Antibody Fv design against an Actinomycetes cupin domain

The target is a cupin domain-containing protein from Actinomycetes, possibly a single domain of a longer chain. The site is formed mainly by beta strands and their adjoining loops, and mixes aromatic and charged side chains.

Target sequence: MDLGVWEMTEGGMYDTEADEVFVVLSGRATVQFLSPGGSVESVQELGPHTLMRLTAGTRTRWDVTQTLRKIYLTAPGG

Starting Fv, heavy and light variable domains: VH: EVQLVQSGAEVKKPGSSVKVSCKASGYTFTRHSMHWVRQAPGQGLEWIGYIKPSIDLTKYAQKFQGRVTLTSDKSTSTAYMELSSLRSEDTAVYYCARQQRGYNSMDVWGQGTTVTVSS VL: DIQMTQSPSSLSASVGDRVTITCRASEHIETYVSWYQQKPGKVPKLLIYNSKKLQEGVPSRFSGSGSGTDFTLTISSLQPEDVATYYCQHGDLDSYTFGQGTRLEIK

A model of the two together, with the target as the first chain:
Amino acid sequence: MDLGVWEMTEGGMYDTEADEVFVVLSGRATVQFLSPGGSVESVQELGPHTLMRLTAGTRTRWDVTQTLRKIYLTAPGG
Amino acid sequence: EVQLVQSGAEVKKPGSSVKVSCKASGYTFTRHSMHWVRQAPGQGLEWIGYIKPSIDLTKYAQKFQGRVTLTSDKSTSTAYMELSSLRSEDTAVYYCARQQRGYNSMDVWGQGTTVTVSS
Amino acid sequence: DIQMTQSPSSLSASVGDRVTITCRASEHIETYVSWYQQKPGKVPKLLIYNSKKLQEGVPSRFSGSGSGTDFTLTISSLQPEDVATYYCQHGDLDSYTFGQGTRLEIK
């Protein structure tokens, strides 16, 4: 199990996620969860103390409005 | 400290295949997608595809779909690109490039591998 | 399927000149553009990411701007060591694309 801190400054990014659990330490962002065809299925807002789980293979769009720092846990090699 | 070291130059005949390696060091291999980009002599950069090692996800440019295979070996932190059915227009320098974490940019590049396809 | 078109294809400028290179997407994009410098005989080097953020170790005379379809790279005061070909790049989950490149020379 890999533990770490991740930081992303203002901006946006698409990603395909690995299995991960994280807690937000600071910052503000939104995460859009996308269907395989690219349509938005849901949106989650991130701020301090947000706890979330990401499932491997999930397509996402991240939009960071205040530098985001998170502690994450993921599978070894993930 | 972060390095991508690629395998040596290759000379190939049309119709054959080539497999180029890219050994990563100085960072956690599974935390970054690895891109492959080529540059024919005197030409610009052309994206081939990427692999995300953490989930073995691959994406290929339409032009290369069916001829390219991207793989990785997490135990050795090495990415591979195999290109088959080689033709003379595949003569190029082939780069591996690490995707910058949190962005769609490529922040570290390998030294390049020259592949020459000639009869 | 997004195409990135750079202008100009080549240019020649004097040391100290302000240089602007543009990159146009074939349609509106909601992502960001990166800029790379490739000096003769060298591998590409990331200069700008997220359209305007300066990569670590890159001189502050380089800057980027733009959104939607039109993006620019600016060198505020051209130096002799800036002779290179410059590429813009876009990417999303499924596809990445480079512009065709802009070759910059010193007069």
């Amino acid at each position: 199990m890999d533990l770490g801190v991740w930081e992303m400054t203002e901006g946006g990014m698409y990603d395909t996620e690995a299995d991960e659990v994280f807690v937000v330490l600071s910052g503000r962002a939104t995460v859009q969860f996308l269907s395989p065809g690219g349509s938005v299925e849901s949106v989650q807002e991130l701020g301090p103390h947000t706890l979330m789980r990401l499932t491997a293979g999930t397509r996402t769009r991240w939009d960071v409005t205040q530098t985001l720092r998170k502690i994450y846990l993921t599978a070894p090699g993930g | 400290e972060v390095q991508l070291v690629q395998s040596g130059a290759e000379v190939k005949k049309p119709g054959s295949s080539v497999k180029v390696s890219c050994k990563a060091s100085g960072y956690t291999f599974t935390r970054h997608s690895m891109h492959w980009v080529r540059q024919a002599p005197g030409q610009g950069l052309e994206w081939i595809g990427y692999i995300k090692p953490s989930i073995d996800l691959t994406k290929y440019a339409q032009k290369f779909q069916g001829r390219v295979t991207l793989t990785s070996d997490k135990s050795t932190s090495t990415a591979y690109m195999e290109l088959s059915s080689l033709r003379s227009e595949d003569t190029a320098v082939y780069y591996c490039a690490r995707q910058q974490r949190g962005y769609n940019s490529m922040d570290v590049w390998g030294q390049g591998t020259t592949v020459t396809v000639s009869s | 399927d997004i195409q990135m078109t750079q202008s100009p294809s080549s240019l020649s400028a004097s040391v100290g000149d302000r240089v602007t290179i543009t990159c146009r997407a074939s349609e509106h994009i909601e992502t960001y553009v990166s800029w790379y410098q490739q000096k003769p005989g060298k591998v590409p080097k990331l200069l700008i990411y997220n359209s305007k953020k300066l990569q670590e170790g890159v001189p502050s005379r380089f800057s980027g701007s733009g959104s939607g379809t039109d993006f620019t790279l600016t060198i505020s005061s051209l130096q002799p060591e800036d002779v290179a070909t410059y590429y813009c790049q876009h990417g999303d989950l499924d596809s990445y694309t480079f512009g065709q490149g802009t070759r910059l020379e010193i007069k």

Residues are numbered sequentially along each chain, without an antibody numbering scheme. All structures and outcomes here are computed predictions, not measurements. Each round mutates the incumbent, the best design so far, and is judged against it.

Round 1. With heavy Lys52Glu, heavy Ile55Val and light Thr31Ser, the Fv is predicted to bind far less tightly. In the incumbent, heavy Lys52 in CDR-H2 forms a salt bridge with target Asp15, heavy Ile55 rests against target Thr16 and Ala18, and light Thr31 touches target Tyr14. The mutant cannot be placed reliably on the target. Putting an acid opposite Asp15 is the likeliest cause, but this round cannot separate the three mutations.

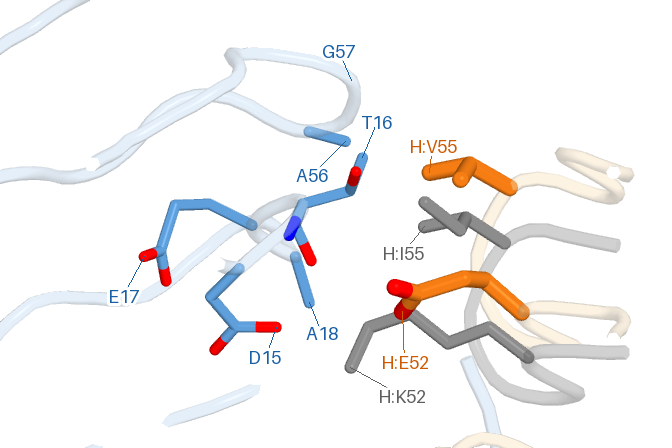
Heavy Ile55Val and Lys52Glu near target Asp15, Thr16 and Ala18, with old side chains in gray, new ones in orange and target residues in blue. These views use one predicted model apiece and draw its polar contacts as dashes; the text follows the consensus of the predictions, so the two can differ.

Round 2. Heavy Ile55Val alone is classed as reducing predicted affinity. Valine, one carbon shorter, keeps the contact with target Ala18 but no longer reaches Thr16, so it probably fills this spot less well. The loss is smaller than in round 1, and the incumbent stays.

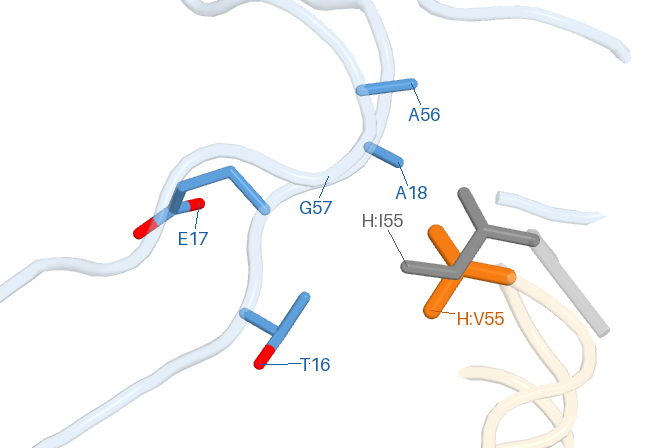
Heavy Ile55Val beside target Thr16 and Ala18.

Round 3. The heavy Arg31Ser substitution lowers predicted affinity. The long arginine side chain in CDR-H1 lies against the ring of target Tyr72, whereas serine makes no lasting contact. The position appears to need reach, and arginine is retained.

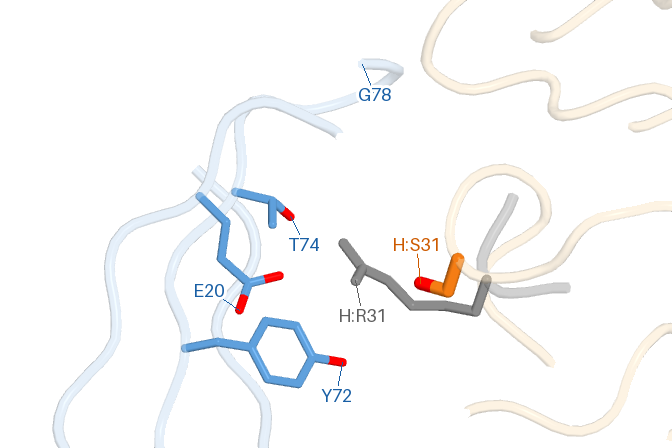
Heavy Arg31Ser with target Glu20, Tyr72 and Thr74.

Round 4. With heavy Arg101Glu, light Glu30Gly and light Val33Leu, predicted binding stays about level. Heavy Glu101 in CDR-H3 still lies against target Trp6 but lacks arginine's hydrogen bond to Tyr72. Light Gly30 loses a backbone hydrogen bond to target Arg61, and light position 33 has no steady contact either way.

Elsewhere, heavy Asn104 gains contact with target Tyr14 as light Thr31 loses it, and light Tyr32 picks up target Met13. Gains and losses may cancel. None of these mutations is carried forward.

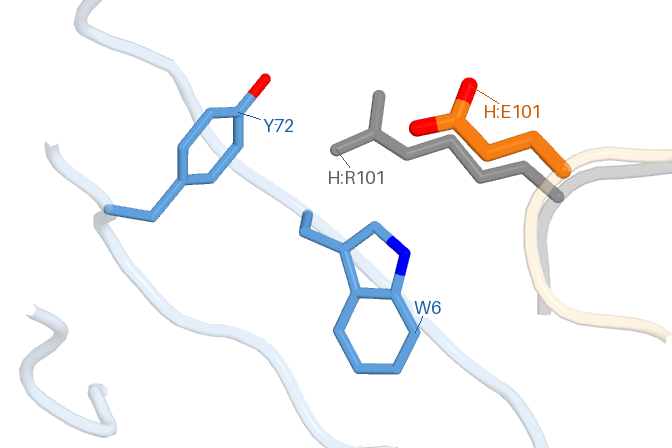
Heavy Arg101Glu with target Trp6 and Tyr72.

Round 5. In the presence of heavy Lys52Asp, predicted binding is greatly diminished. As in round 1, no dependable pose emerges, and this time a single mutation is responsible. Both acids tried here replace the salt bridge to target Asp15 with a likely repulsion, which suggests that the positive charge anchors the interface. Lysine stays.

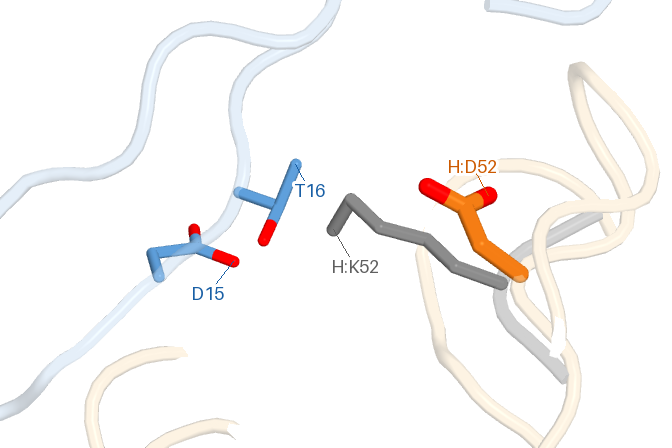
Heavy Lys52Asp, laid onto the earlier design's pose, with target Asp15 and Thr16.

Round 6. With light Leu93His, the Fv is predicted to bind more tightly. Histidine in CDR-L3 keeps leucine's contacts with target Tyr14, Asp15 and Arg59, and adds hydrogen bonds to the backbone of Asp15 and Thr60. Its ring probably suits the site because it both fills space and satisfies polar backbone groups.

Heavy Lys52 also gains a hydrogen bond to the target Thr16 backbone, although heavy Ile55 loses touch with that residue. Heavy Tyr103 and Asn104 now reach target Met8 and Met13, respectively. This design becomes the incumbent.

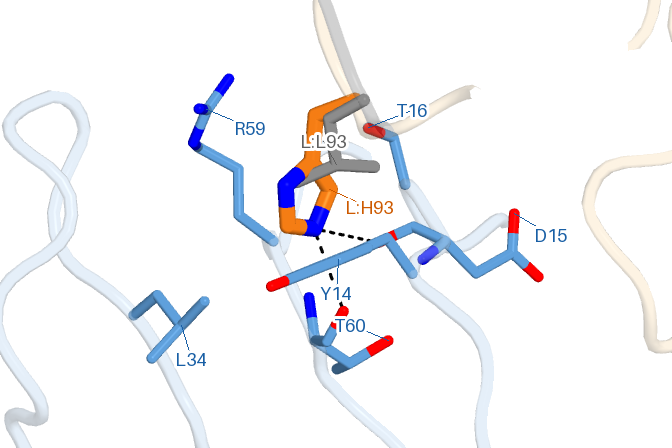
Light Leu93His among target Tyr14, Asp15, Arg59 and Thr60.

Round 7. The combination of heavy Thr30Tyr, light Tyr32Thr and light Asn50His is classed as reducing predicted affinity. Heavy Tyr30 adds a hydrogen bond to target Asp2. However, light Thr32 touches only target Tyr14, giving up tyrosine's contacts with Gly12 and Arg61 and its hydrogen bond to Asp63. Light His50 stays against target Gly11 but lacks asparagine's hydrogen bonds to the Glu10 and Gly12 backbone. The light-chain losses plausibly outweigh the gain, though no mutation is isolated. All three are dropped.

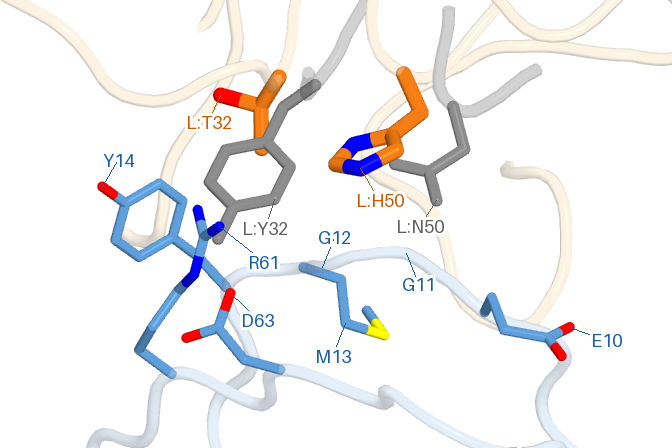
Light Tyr32Thr and Asn50His with target Glu10 through Tyr14, Arg61 and Asp63.

Round 8. The light Asp92Ser substitution reduces predicted affinity. Both side chains sit against target Tyr14, so the contacts do not explain the difference. Aspartate is retained.

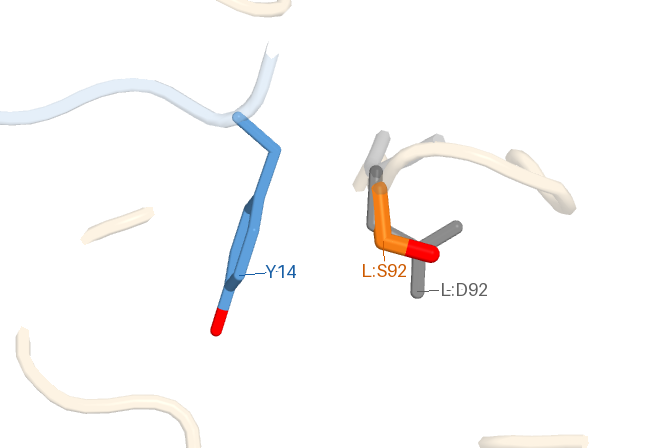
Light Asp92Ser beside target Tyr14.

Round 9. With heavy Tyr50Phe, predicted binding stays essentially put. The tyrosine only grazes target Thr16, and phenylalanine has no steady contact, so the hydroxyl seems to contribute little. The incumbent is unchanged.

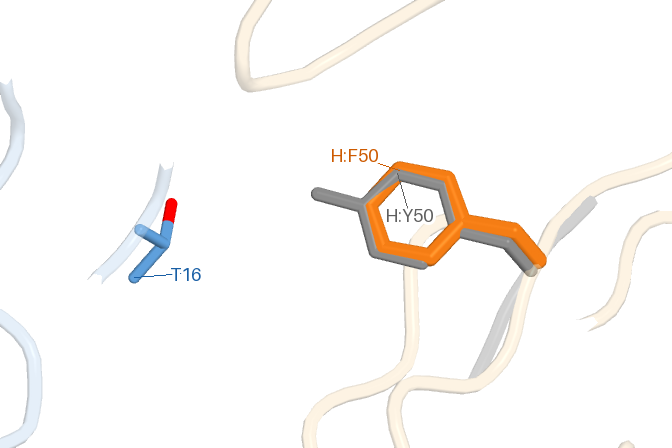
Heavy Tyr50Phe near target Thr16.

Round 10. In the presence of light Asp94Gln, predicted binding falls sharply. Aspartate in CDR-L3 forms a salt bridge with target Arg59, which neutral glutamine cannot replace, and the model finds no convincing complex. This charge pair looks like a second anchor, and aspartate stays.

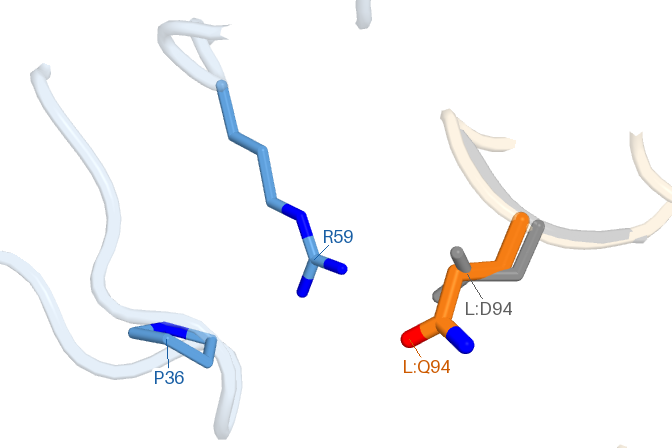
Light Asp94Gln with target Pro36 and Arg59.

Round 11. With heavy Tyr103His, heavy Asn104Asp and light His93Phe, the Fv is expected to bind far less tightly. Heavy His103 keeps a hydrogen bond to target Thr9 but loses the one to its backbone, along with the Met8 contact. Heavy Asp104 gives up asparagine's contacts with target Met13 and Tyr14, including a backbone hydrogen bond.

Light Phe93 touches more of the target, including Leu34, but its ring cannot hydrogen-bond to the Asp15 and Thr60 backbone. Heavy Lys52 also loses its bond to target Thr16. Extra nonpolar contact seems a poor exchange for these polar interactions, though blame cannot be assigned to one mutation. The incumbent stands.

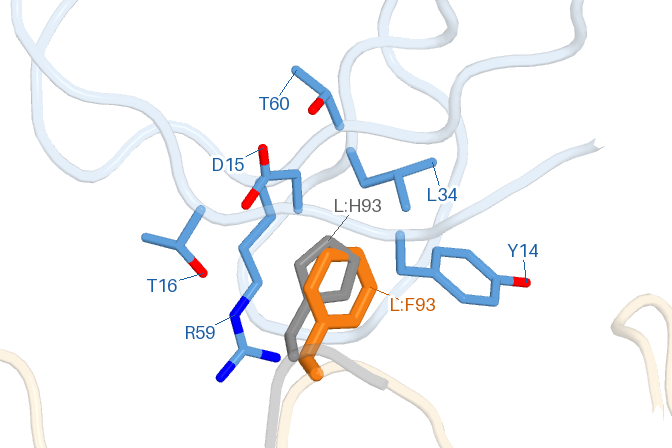
Light His93Phe among target Tyr14, Asp15, Leu34, Arg59 and Thr60.

Round 12. The combination of heavy Tyr103His, light Thr31Ser and light Tyr32Phe is classed as enhancing predicted affinity. Light Phe32 in CDR-L1 lacks the hydrogen bond to target Asp63 but spreads across Gly12, Met13, Tyr14 and Arg61. Heavy His103 again holds only target Thr9, and light position 31 has no steady contact before or after.

Heavy Arg31 trades a hydrogen bond to target Tyr72 for a salt bridge with Glu20. Light Lys53 loses a bond to the target Glu10 backbone, and heavy Arg101 now lies near the similarly charged target Lys70. The broader aromatic contact and new salt bridge may explain the gain, but credit belongs to the set. All three mutations enter the new incumbent, which suggests that His103 was not the main problem in round 11.

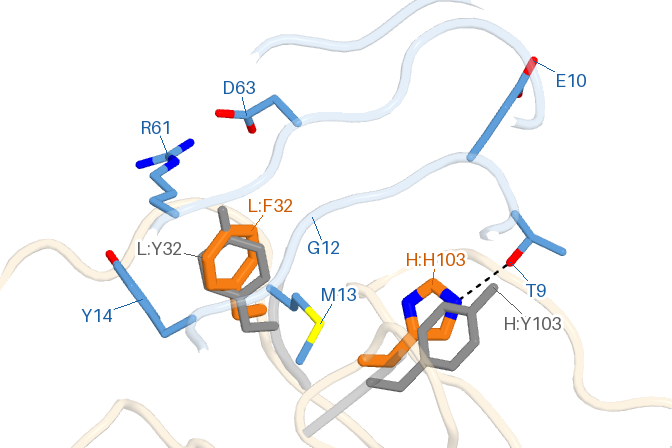
Light Tyr32Phe and heavy Tyr103His with target Thr9, Gly12, Met13, Tyr14, Arg61 and Asp63.

Round 13. The heavy Arg101Lys substitution enhances predicted affinity. Lysine keeps the contact with target Trp6, adds Glu7, and avoids the close approach to Lys70. Heavy Arg31 also gains target Trp6, and heavy His103 gains target Gly11. Since glutamate was tolerated here in round 4 alongside other mutations, placement probably matters more than positive charge itself. Lys101 joins the incumbent.

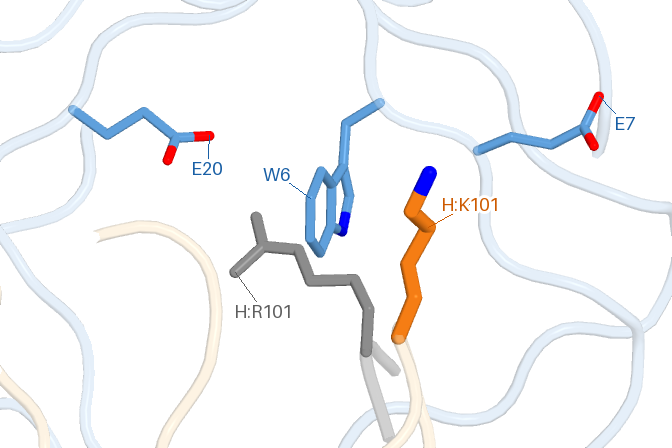
Heavy Arg101Lys with target Trp6, Glu7 and Glu20.

Round 14. With light Asp92Glu, predicted binding goes down steeply. Glutamate keeps the charge and still touches target Tyr14, while light Glu30 loses its contact with target Arg61. That hardly accounts for so large a drop. Together with round 8, the result suggests that both the length and the chemistry of aspartate matter, and it is retained.

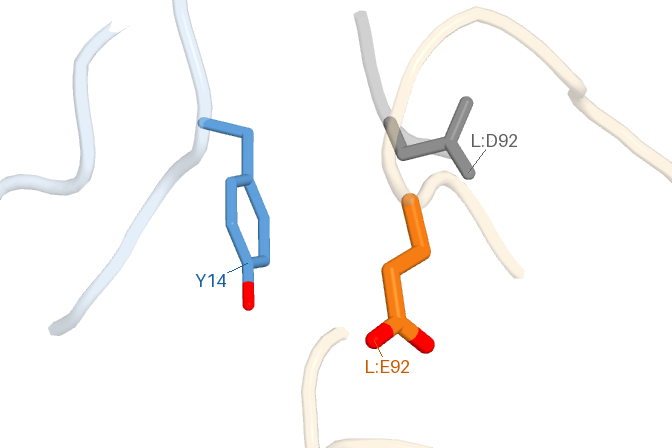
Light Asp92Glu beside target Tyr14.

Round 15. In the presence of heavy Gly102Ala, predicted binding is about the same. Glycine in CDR-H3 only brushes target Met8, Gly12 and Met13, while alanine's methyl group settles against Met8. Neighboring residues gain contacts with target Gly12 and Tyr14, but heavy Lys101 loses target Glu7. The exchange brings no clear benefit, and glycine stays.

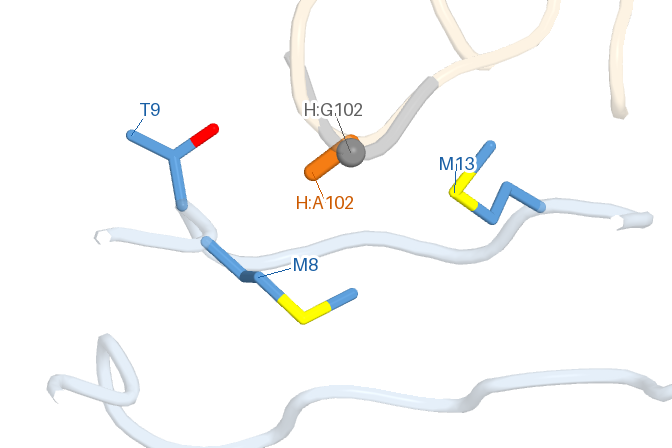
Heavy Gly102Ala with target Met8, Thr9 and Met13.

The best design is the incumbent from round 13, carrying heavy Arg101Lys and Tyr103His with light Thr31Ser, Tyr32Phe and Leu93His. It is predicted to bind far better than the starting Fv, and its interface is modelled with confidence.

Final Fv: VH: EVQLVQSGAEVKKPGSSVKVSCKASGYTFTRHSMHWVRQAPGQGLEWIGYIKPSIDLTKYAQKFQGRVTLTSDKSTSTAYMELSSLRSEDTAVYYCARQQKGHNSMDVWGQGTTVTVSS VL: DIQMTQSPSSLSASVGDRVTITCRASEHIESFVSWYQQKPGKVPKLLIYNSKKLQEGVPSRFSGSGSGTDFTLTISSLQPEDVATYYCQHGDHDSYTFGQGTRLEIK

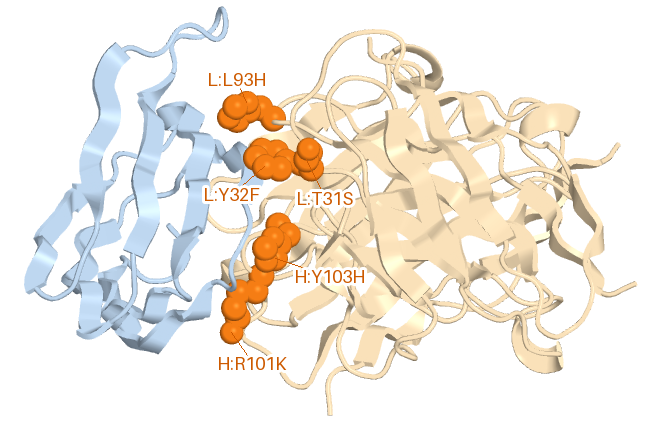
The whole final complex, with the target in pale blue, the Fv in pale orange and side chains that differ from the start as orange spheres.

Against this target, the predictions favor two charge anchors: heavy Lys52 opposite target Asp15, and light Asp94 opposite target Arg59. They also favor a hydrogen-bonding ring at light 93, where histidine engages the target Asp15 and Thr60 backbone, with aspartate beside it at light 92. On the heavy chain, Arg31 supplies the reach to target Tyr72 and Glu20, Lys101 fits against target Trp6 and Glu7, and isoleucine is preferred to valine at 55.

Combined mutations give weaker support for an aromatic ring at light 32 over target Gly12 to Tyr14, and for asparagines at heavy 104 and light 50 that bond to the target backbone. Heavy 50 and 102 tolerate the small changes tried. The predictions argue against acids at heavy 52, loss of the charge at light 94, shorter side chains at heavy 31 and 55, and either serine or glutamate at light 92.